Side-chain swaps in a nanobody directed at a YchJ-like NTF2-like domain

The starting design is a 120-residue nanobody that sits with its CDR3 loop against a largely aromatic surface of the target, a YchJ-like middle NTF2-like domain-containing protein from Micrococcales. All structures and outcomes here are computed predictions, and real binding may differ.

Target sequence: MFSDMANRDAADSRDSIATAEGLMRSRFEAYRDGDAAWVLRSWHPSTRPSEVDLGDGPTWRRLQIVDTVAGGEGDTEGVVEFRASYMDDGVAGVMQERSRFVRESGRWFYLDGVVR

Starting design: QVQLVESGGGMVQPGGSLRLSCAASGFTSDDYIDSWVRRAPGKGPEWVSDITGLGGTTWYADSVKGRFTISRDNAKNTLYLQMNSLKPEDTALYYCARRVSISLNMRRHWGQGTQVTVSS

Here is the predicted structure of the unmutated complex.
């Protein structure tokens, strides 16, 4: 908890990610790899949870981007719809979310999403 | 403390019916997916059915389509599985589960299970 909060505030080379889709892919990798600091740092402050515990999550397998709306290098807002496959306690599953992203001060942030 | 409690299991003859219930308590999120999962003797878990927390969308494993119906009573915070045309191969310990997700920050909670036995 405390180390994750401190790591969240540190500068990160992924701060320069240029697109909403790129951010979505980096966040999936962070969830898959247990990188809670990047999950929190890439989350917009207005919607960010106070902490995440990735040790209690599923084993994430693959990400598929199924749609994007805006979110390019010249944009300040974007939508990315994705499917993410996982294994949890021996049960395979897929989640799908349509996620909103915003760019502020040169950085993309995950804002929120609707799980389908 | 969140809790899921299954009930409604029992013994039934082939062709019979049962309705399982799963009472949920202590959860604060409205954004969740509820599931039934079963474990037959000597086998691993087998997904049976999902329903969204607001009850709008349902999914079923091929092995139970047309025979089982998942539903919710949101006023009672209770999940149901109506099981019709039961077969011996439906014999299993049936669990309910709730997946609470905010983005990929997903947590799954399990009940302790209720036994269903289908035998002549």
């Amino acid at each position: 908890m405390f180390s994750d909060m401190a790591n969240r505030d540190a500068a990160d080379s992924r701060d320069s990610i240029a697109t909403a889709e790129g951010l979505m892919r980096s966040r999936f990798e962070a969830y898959r790899d247990g990188d809670a600091a990047w999950v929190l740092r890439s989350w917009h402050p207005s919607t960010r949870p106070s902490e995440v515990d990735l040790g209690d999550g599923p084993t994430w397998r693959r990400l598929q981007i199924v749609d994007t709306v805006a979110g390019g290098e010249g944009d300040t807002e974007g939508v990315v719809e994705f499917r993410a496959s996982y294994m949890d306690d021996g049960v395979a599953g897929v989640m799908q979310e349509r996620s909103r992203f915003v760019r502020e001060s040169g950085r993309w942030f995950y804002l929120d999403g609707v799980v389908r | 403390q969140v809790q899921l409690v299954e009930s409604g299991g029992g013994m039934v003859q082939p062709g019979g019916s049962l309705r399982l219930s799963c009472a949920a308590s202590g959860f604060t999120s409205d954004d969740y997916i509820d599931s039934w999962v079963r474990r037959a003797p000597g086998k691993g878990p087998e997904w049976v059915s999902d329903i969204t927390g607001l009850g709008g969308t349902t999914w079923y494993a091929d092995s139970v389509k047309g025979r089982f119906t998942i539903s919710r009573d949101n006023a009672k915070n209770t999940l149901y599985l109506q099981m019709n045309s039961l077969k011996p191969e439906d014999t299993a310990l049936y669990y309910c589960a709730r997946r609470v997700s905010i983005s990929l920050n997903m947590r799954r909670h399990w009940g302790q299970g209720t036994q269903v036995t289908v035998s002549s």

Residues are numbered sequentially along each chain, not by an antibody scheme. In CDR3, binder Leu104 nestles among target Phe28, Tyr31, Trp60, Phe82 and Met95, while binder Arg99 and Arg108 hydrogen-bond to target Tyr86. From the binder's framework, Pro45 rests on target Gly90 and Val91. Each candidate is built from, and compared with, the current lead, initially the starting design.

The first candidate is Leu104→Tyr/Asn105→Val. Binder Leu104 occupies the aromatic pocket, and its neighbor Asn105 lies against target Tyr31 and Val52. The variant's predicted affinity falls sharply, and the swaps are dropped. No reliable bound arrangement emerges. Tyrosine may be too large and polar for the pocket, although either swap could be responsible.

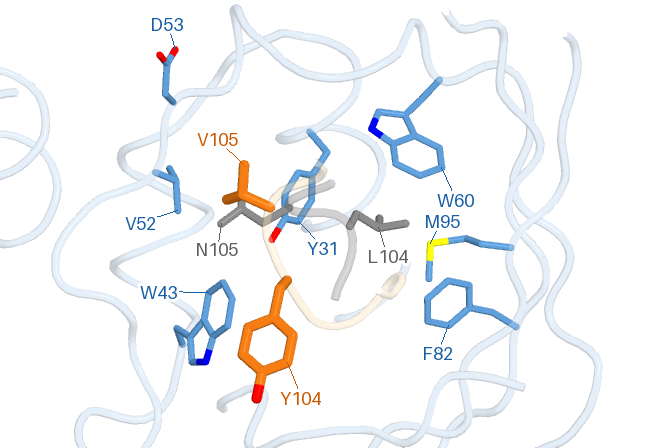
Leu104→Tyr/Asn105→Val laid onto the earlier design's pose, with old side chains gray, new ones orange and target residues, including Tyr31, Trp60 and Phe82, blue. In every panel, a dashed line is a polar contact in that particular model; the discussion ignores those that don't recur across predictions.

Asp31→Asn changes a CDR1 residue that only grazes target Val115. In the model, this looks like an improvement, and it becomes the current lead. Binder Asn31 hydrogen-bonds to the backbone of target Gly113 and Val115 and rests against Val114 and Val115. Binder Ser103 also gains hydrogen bonds to target Arg27 and Tyr31. Unlike a carboxylate, the amide can donate to backbone carbonyls, which probably suits this strand.

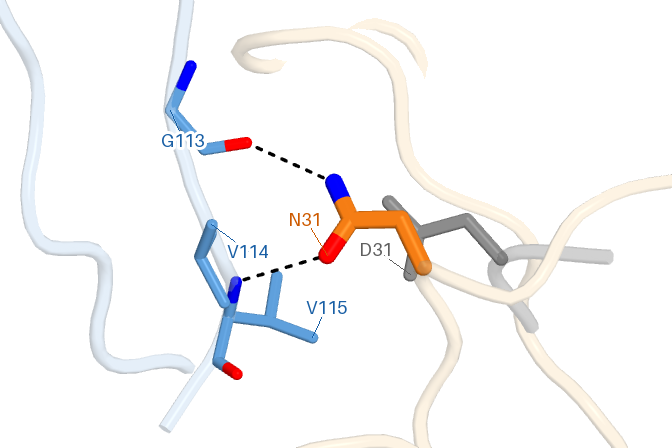
Asp31→Asn beside target Gly113, Val114 and Val115.

Ser103→Thr/Asn105→Tyr alters CDR3, where Ser103 bonds to target Arg27 and Tyr31 and touches Trp43 and Tyr110, and binder Asn105 leans on target Tyr31. The pair is predicted to impair binding severely and is discarded. The variant cannot be placed with confidence. Both side chains grow, so crowding is a possible cause.

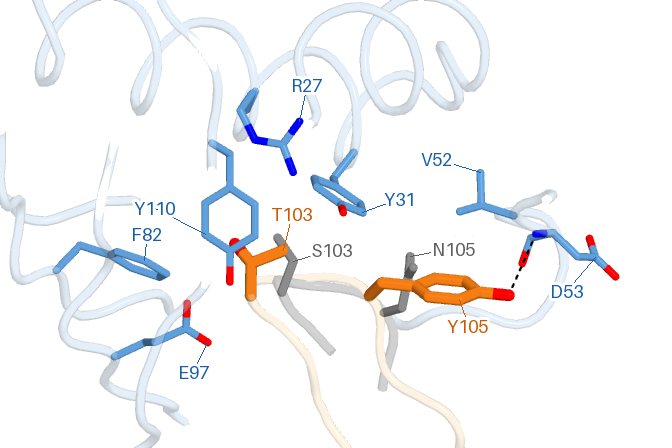
Ser103→Thr/Asn105→Tyr with target Arg27, Tyr31, Val52 and Tyr110.

Arg107→Lys replaces a CDR3 residue in marginal contact with target Asp53. The modelled interaction gains strength over the current lead, and the swap is carried forward. Lysine keeps the positive charge but makes no lasting contact with the target, so the contacts do not explain the gain.

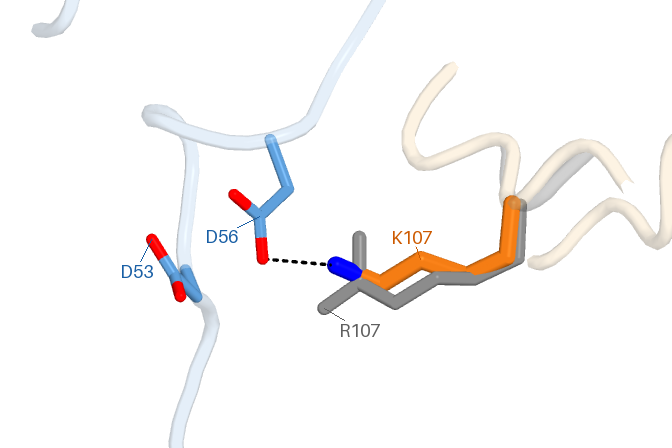
Arg107→Lys near target Asp53 and Asp56.

Thr52→Trp enlarges a CDR2 residue that lies against target Val115 and Arg116. Computed affinity decreases greatly, and threonine stays. The tryptophan meets target Val91, Ala92 and Gly93 instead, while binder Arg99 loses its hydrogen bond to target Tyr86. The indole may be too bulky for the original site and so unsettle the wider interface.

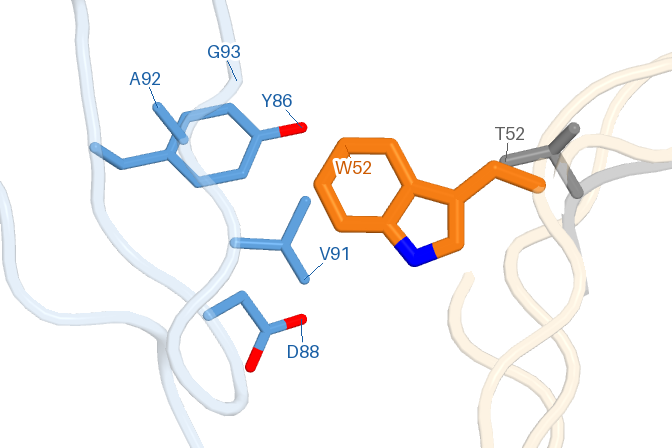
Thr52→Trp near target Val91, Ala92 and Gly93, with the old binder laid onto the new pose.

Asn31→Phe replaces the binder amide that touches target Val114 and Val115 and bonds to the Val115 backbone. This looks like a large step backward in the prediction and is not kept. The phenylalanine finds no stable partner, and the pose shifts. Binder Tyr32 takes over from Ile33 against target Val115, and hydrogen bonds to target Tyr86 and Tyr31 disappear. The asparagine probably helps hold the binder in register.

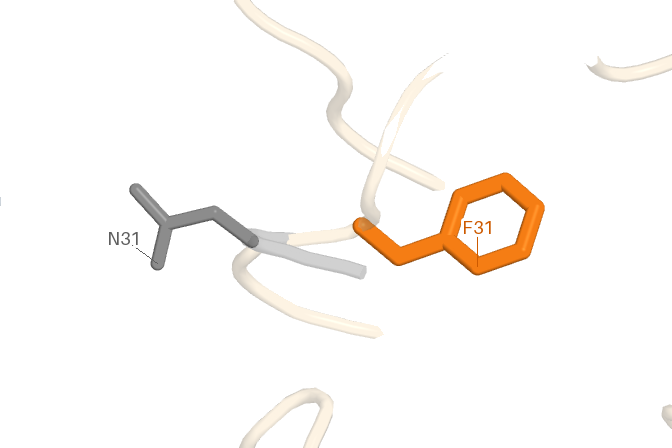
Asn31→Phe with the old binder laid onto the new pose and no target residue near enough to draw.

Ser101→His/Arg108→Thr changes two CDR3 residues. Binder Ser101 only brushes target Met95, Glu97 and Val115, while binder Arg108 forms salt bridges with target Asp88 and Asp89. The pair is expected to improve binding greatly, and both swaps join the current lead. His101 settles against target Met95 and Val115, and Thr108 hydrogen-bonds to target Asp88. Binder Met106 trades its contact with target Trp60 for one with Asp88. The imidazole plausibly fills space that serine leaves empty, but neither swap can be credited alone.

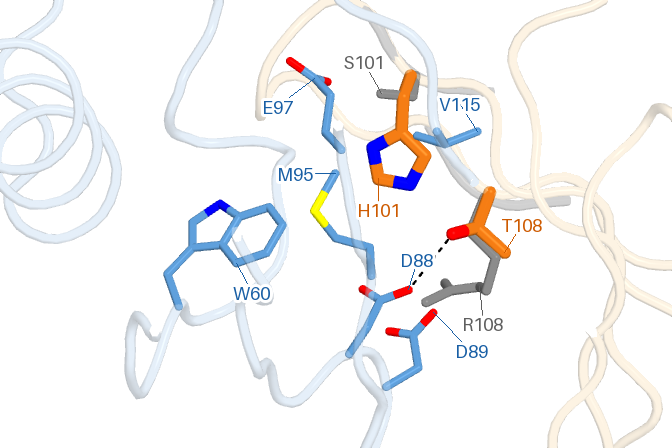
Ser101→His/Arg108→Thr with target Asp88, Asp89, Met95 and Val115.

Met106→Val shortens a CDR3 side chain that spans target Pro58, Tyr86 and Asp88. The computed interaction loses strength against the current lead, so methionine remains. Valine touches target Pro58 and Trp60 but misses Tyr86 and Asp88, and binder Thr57 gains contact with target Arg116. Methionine's longer reach appears useful here.

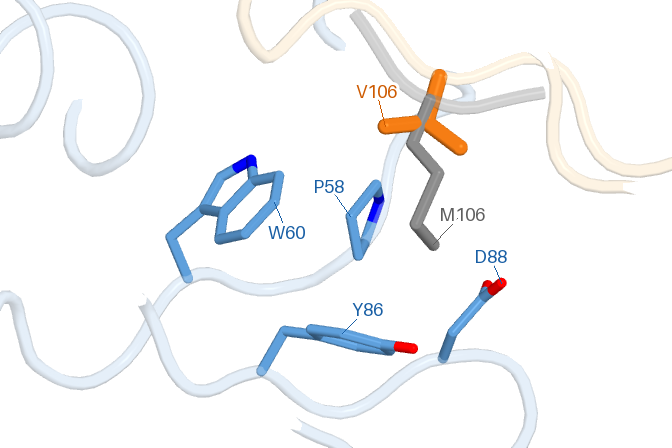
Met106→Val among target Pro58, Trp60, Tyr86 and Asp88.

Asn31→Thr/Met106→Leu replaces the same methionine along with the binder asparagine that bonds to the backbone of target Gly113 and Val115. Predicted affinity drops steeply, and neither swap is retained. Thr31 still touches target Val115 but lacks the hydrogen bonds. Leu106 reaches target Pro58, Trp60 and Tyr86 but not Asp88, which also loses its salt bridge with binder Arg99. The missing polar contacts are a likely cause, though each swap's share is unknown.

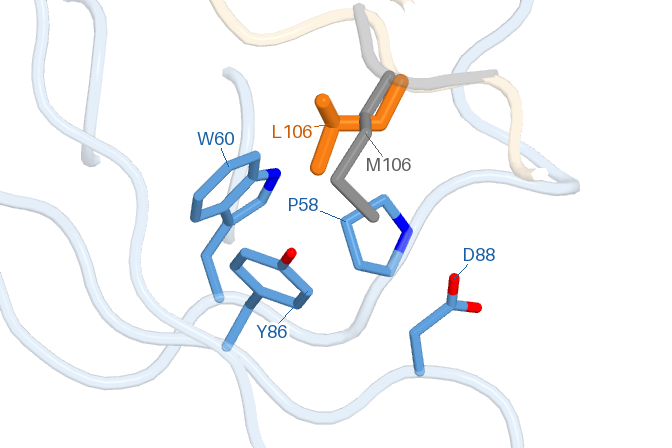
The Met106→Leu swap with target Pro58, Trp60, Tyr86 and Asp88.

Ser103→Gly removes a binder side chain that bonds to target Arg27 and touches Trp43 and Tyr110. The prediction looks like a wash, and the current lead is unchanged. Glycine bonds through its backbone to target Tyr110, binder Asn105 gains contact with target Trp43, and binder Trp110 bonds to target Asp89. These contacts may offset the loss of the hydroxyl.

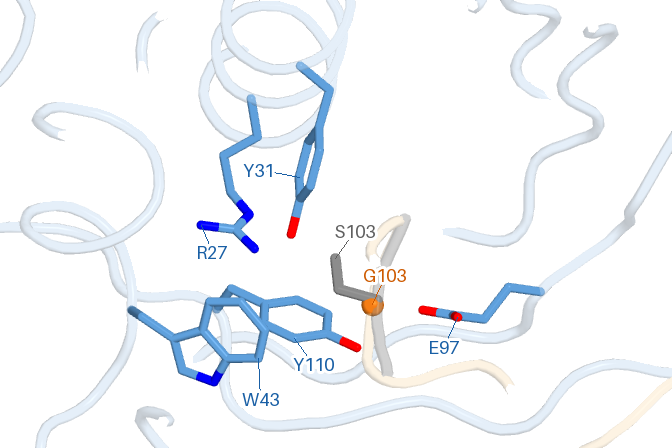
Ser103→Gly near target Arg27, Trp43 and Tyr110.

Leu104→Phe changes the binder residue enclosed by target Phe28, Tyr31, Trp60, Phe82 and Met95. The swap is predicted to weaken binding greatly and is rejected. Phenylalanine keeps all these neighbors and adds target Met24, and binder Trp59 reaches target Arg116. However, binder Ile33 and Val37 lose target Met95 and Val91, respectively, and the salt bridge from binder Arg99 to target Asp88 breaks. The pocket seems to admit the ring only at the expense of the fit elsewhere.

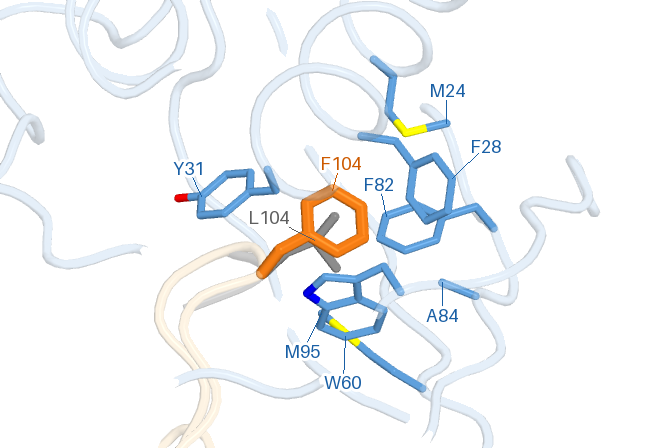
Leu104→Phe among target Met24, Phe28, Tyr31, Trp60, Phe82 and Met95.

Ser103→Thr, now alone, adds a methyl group to the binder residue beside target Arg27, Trp43 and Tyr110. The modelled interaction is weaker than the current lead's, and serine stays. Threonine gains contact with target Tyr31 and hydrogen bonds to Glu97 but gives up the bond to Arg27, and binder Val37 leaves target Val91. Because glycine also lacks the Arg27 bond at no evident cost, the added bulk is the likelier cause.

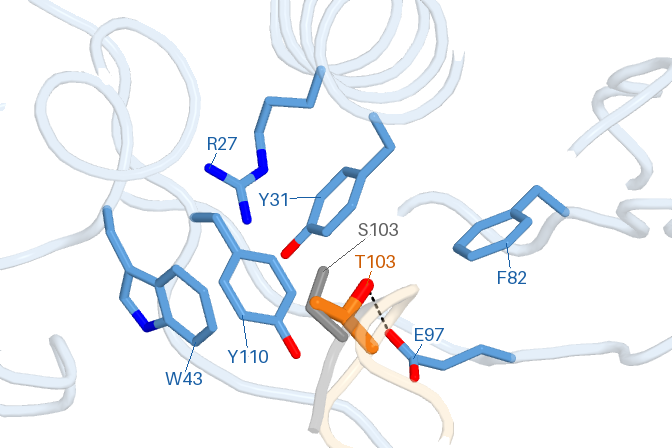
Ser103→Thr with target Arg27, Tyr31, Glu97 and Tyr110.

His101→Asp replaces the binder ring that rests on target Met95 and Val115. Expected affinity decreases by a wide margin, so histidine is retained. The aspartate still touches target Val115, but it loses Met95 and lies close to Glu97. Repulsion between the carboxylates and poorer packing probably outweigh the contacts gained elsewhere.

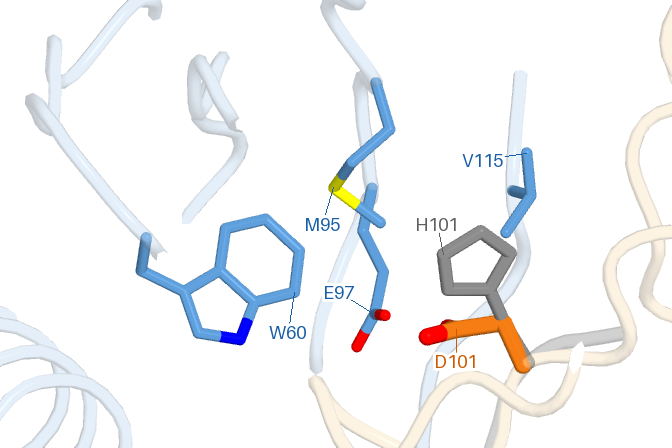
His101→Asp beside target Met95, Glu97 and Val115.

In Asn31→Met/Arg99→Trp, the outgoing asparagine bonds to the backbone of target Gly113 and Val115. The outgoing arginine lies against and bonds to target Tyr86 and pairs with Asp88. In the model, this looks like a major setback, and the candidate is set aside. No dependable pose is found, plausibly because polar anchors in both CDR1 and CDR3 are removed together.

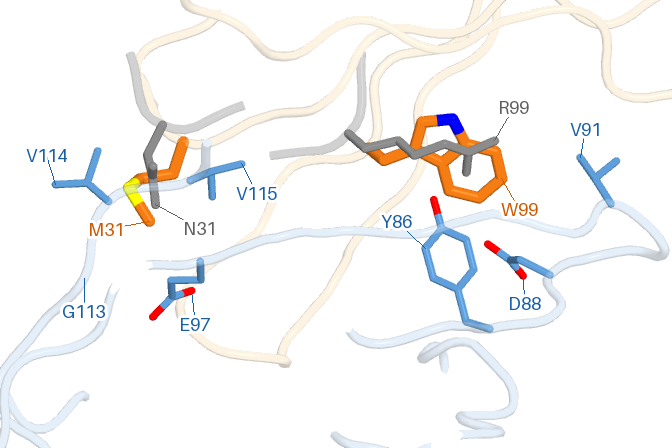
Asn31→Met/Arg99→Trp with target Tyr86, Asp88, Gly113 and Val115.

Arg99→Asp reverses the charge of the binder residue facing target Tyr86 and Asp88. By the prediction, it badly impairs binding, and arginine remains. Aspartate keeps a hydrogen bond to target Tyr86, but the packing against that ring and the salt bridge are gone, as is binder Val37's contact with target Val91. A hydrogen bond alone seems insufficient beside this acidic patch.

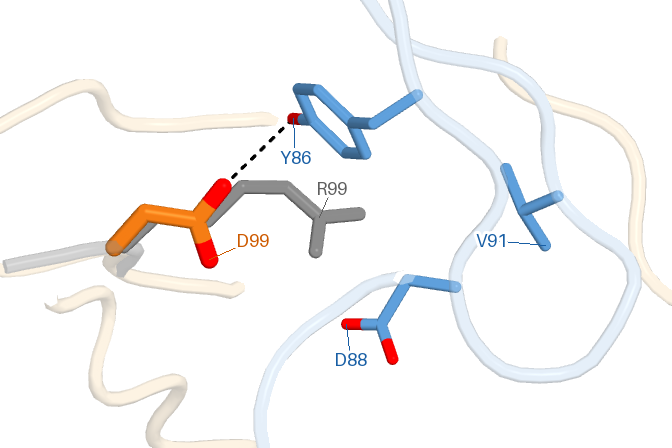
Arg99→Asp near target Tyr86, Asp88 and Val91.

Asn31→Ile/Ser103→Thr replaces the binder residues that bond to the target's Gly113 and Val115 backbone and to its Arg27, respectively. The predicted interaction loses a great deal of strength, and the current lead stands. The variant has no trustworthy placement. Isoleucine's side chain cannot hydrogen-bond, which may compound the penalty seen with Thr103 alone.

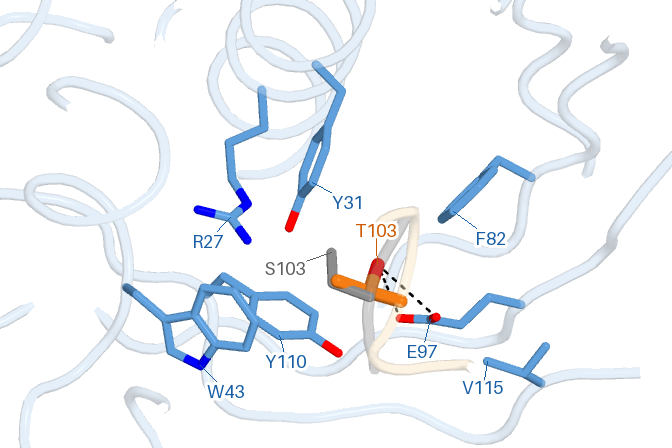
The Ser103→Thr swap of this pair with target Arg27, Tyr31, Trp43 and Tyr110.

Ile102→Arg/Leu104→Ile changes the CDR3 isoleucine resting on target Trp43 and the leucine in the aromatic pocket. Modelled affinity falls far below that of the current lead, and both swaps are dropped. Arg102 only skims target Tyr31 and Trp43. Ile104 stays in the pocket, exchanging target Met95 for Met24 and bonding through its backbone to target Glu97. Binder His101 also moves from target Met95 to Glu97. Looser packing at Trp43 and a differently branched pocket residue could each contribute.

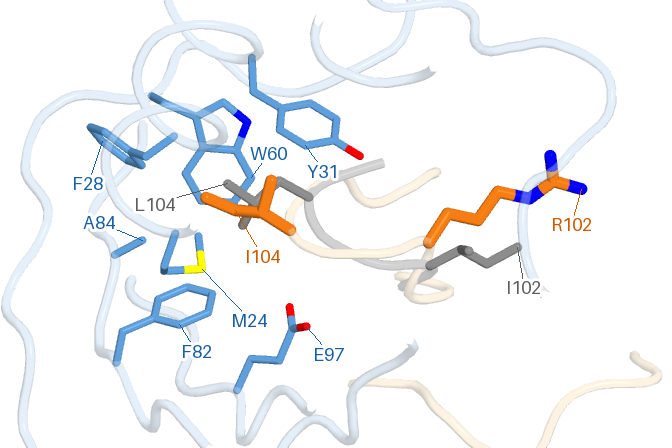
Ile102→Arg/Leu104→Ile with target Met24, Phe28, Tyr31, Trp60 and Glu97.

Gly55→Tyr/Ile102→His alters a CDR2 glycine with no persistent target contact and the binder isoleucine on target Trp43. The computed result looks like an improvement, and the candidate becomes the current lead. Tyr55 lies against target Val114 and Arg116, while His102 keeps target Trp43 and adds Pro49. Binder Asn105 also reaches target Val52, and binder Trp110 bonds to target Asp89. Both rings appear to widen the interface, though their separate effects are unresolved.

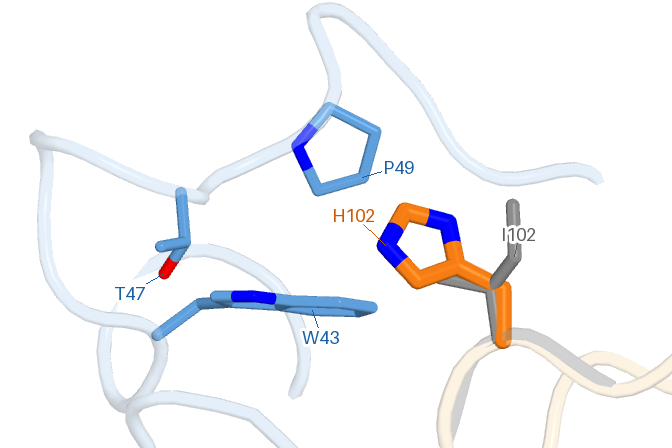
The Ile102→His swap beside target Trp43, Thr47 and Pro49.

This last candidate is the best overall and is predicted to bind far better than the starting design, with a confidently modelled interface. It carries Asp31→Asn/Gly55→Tyr/Ser101→His/Ile102→His/Arg107→Lys/Arg108→Thr.

Final design: QVQLVESGGGMVQPGGSLRLSCAASGFTSDNYIDSWVRRAPGKGPEWVSDITGLYGTTWYADSVKGRFTISRDNAKNTLYLQMNSLKPEDTALYYCARRVHHSLNMKTHWGQGTQVTVSS

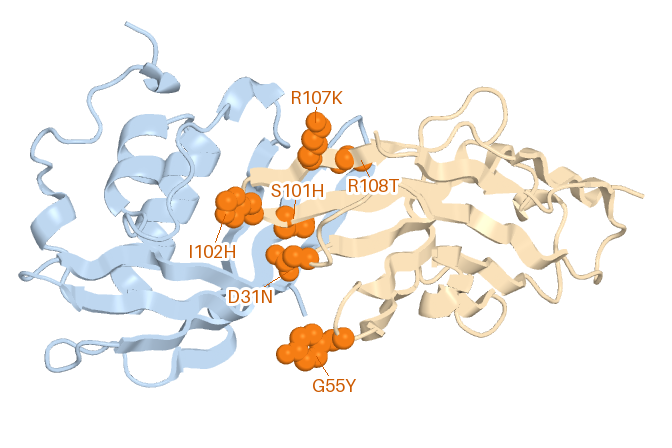
The whole final complex, with the target pale blue, the binder pale orange and side chains that differ from the start as orange spheres.

The predictions favor a binder that seats Leu104 in the target's aromatic pocket and is steadied by polar anchors. Binder position 31 does best with asparagine, whose amide bonds to the target backbone around Val115. Position 99 does best with a long, positive arginine that lies on target Tyr86 and pairs with Asp88. Around the pocket, the preferred binder residues are a small serine or glycine at 103 and a far-reaching methionine at 106. Histidine at 101, against target Met95 and Val115, is favored together with threonine at 108, bonded to target Asp88. Tyrosine at 55 and histidine at 102 likewise have support only as a pair, and lysine at 107 is preferred without an evident contact.

The predictions disfavor a bulky ring at binder position 52 or 104, an aspartate at 99 or 101 near the target's own carboxylates, β-branching at 103 or 106, and loss of the amide at 31. They favor new contacts that leave the pocket residue and the anchors undisturbed.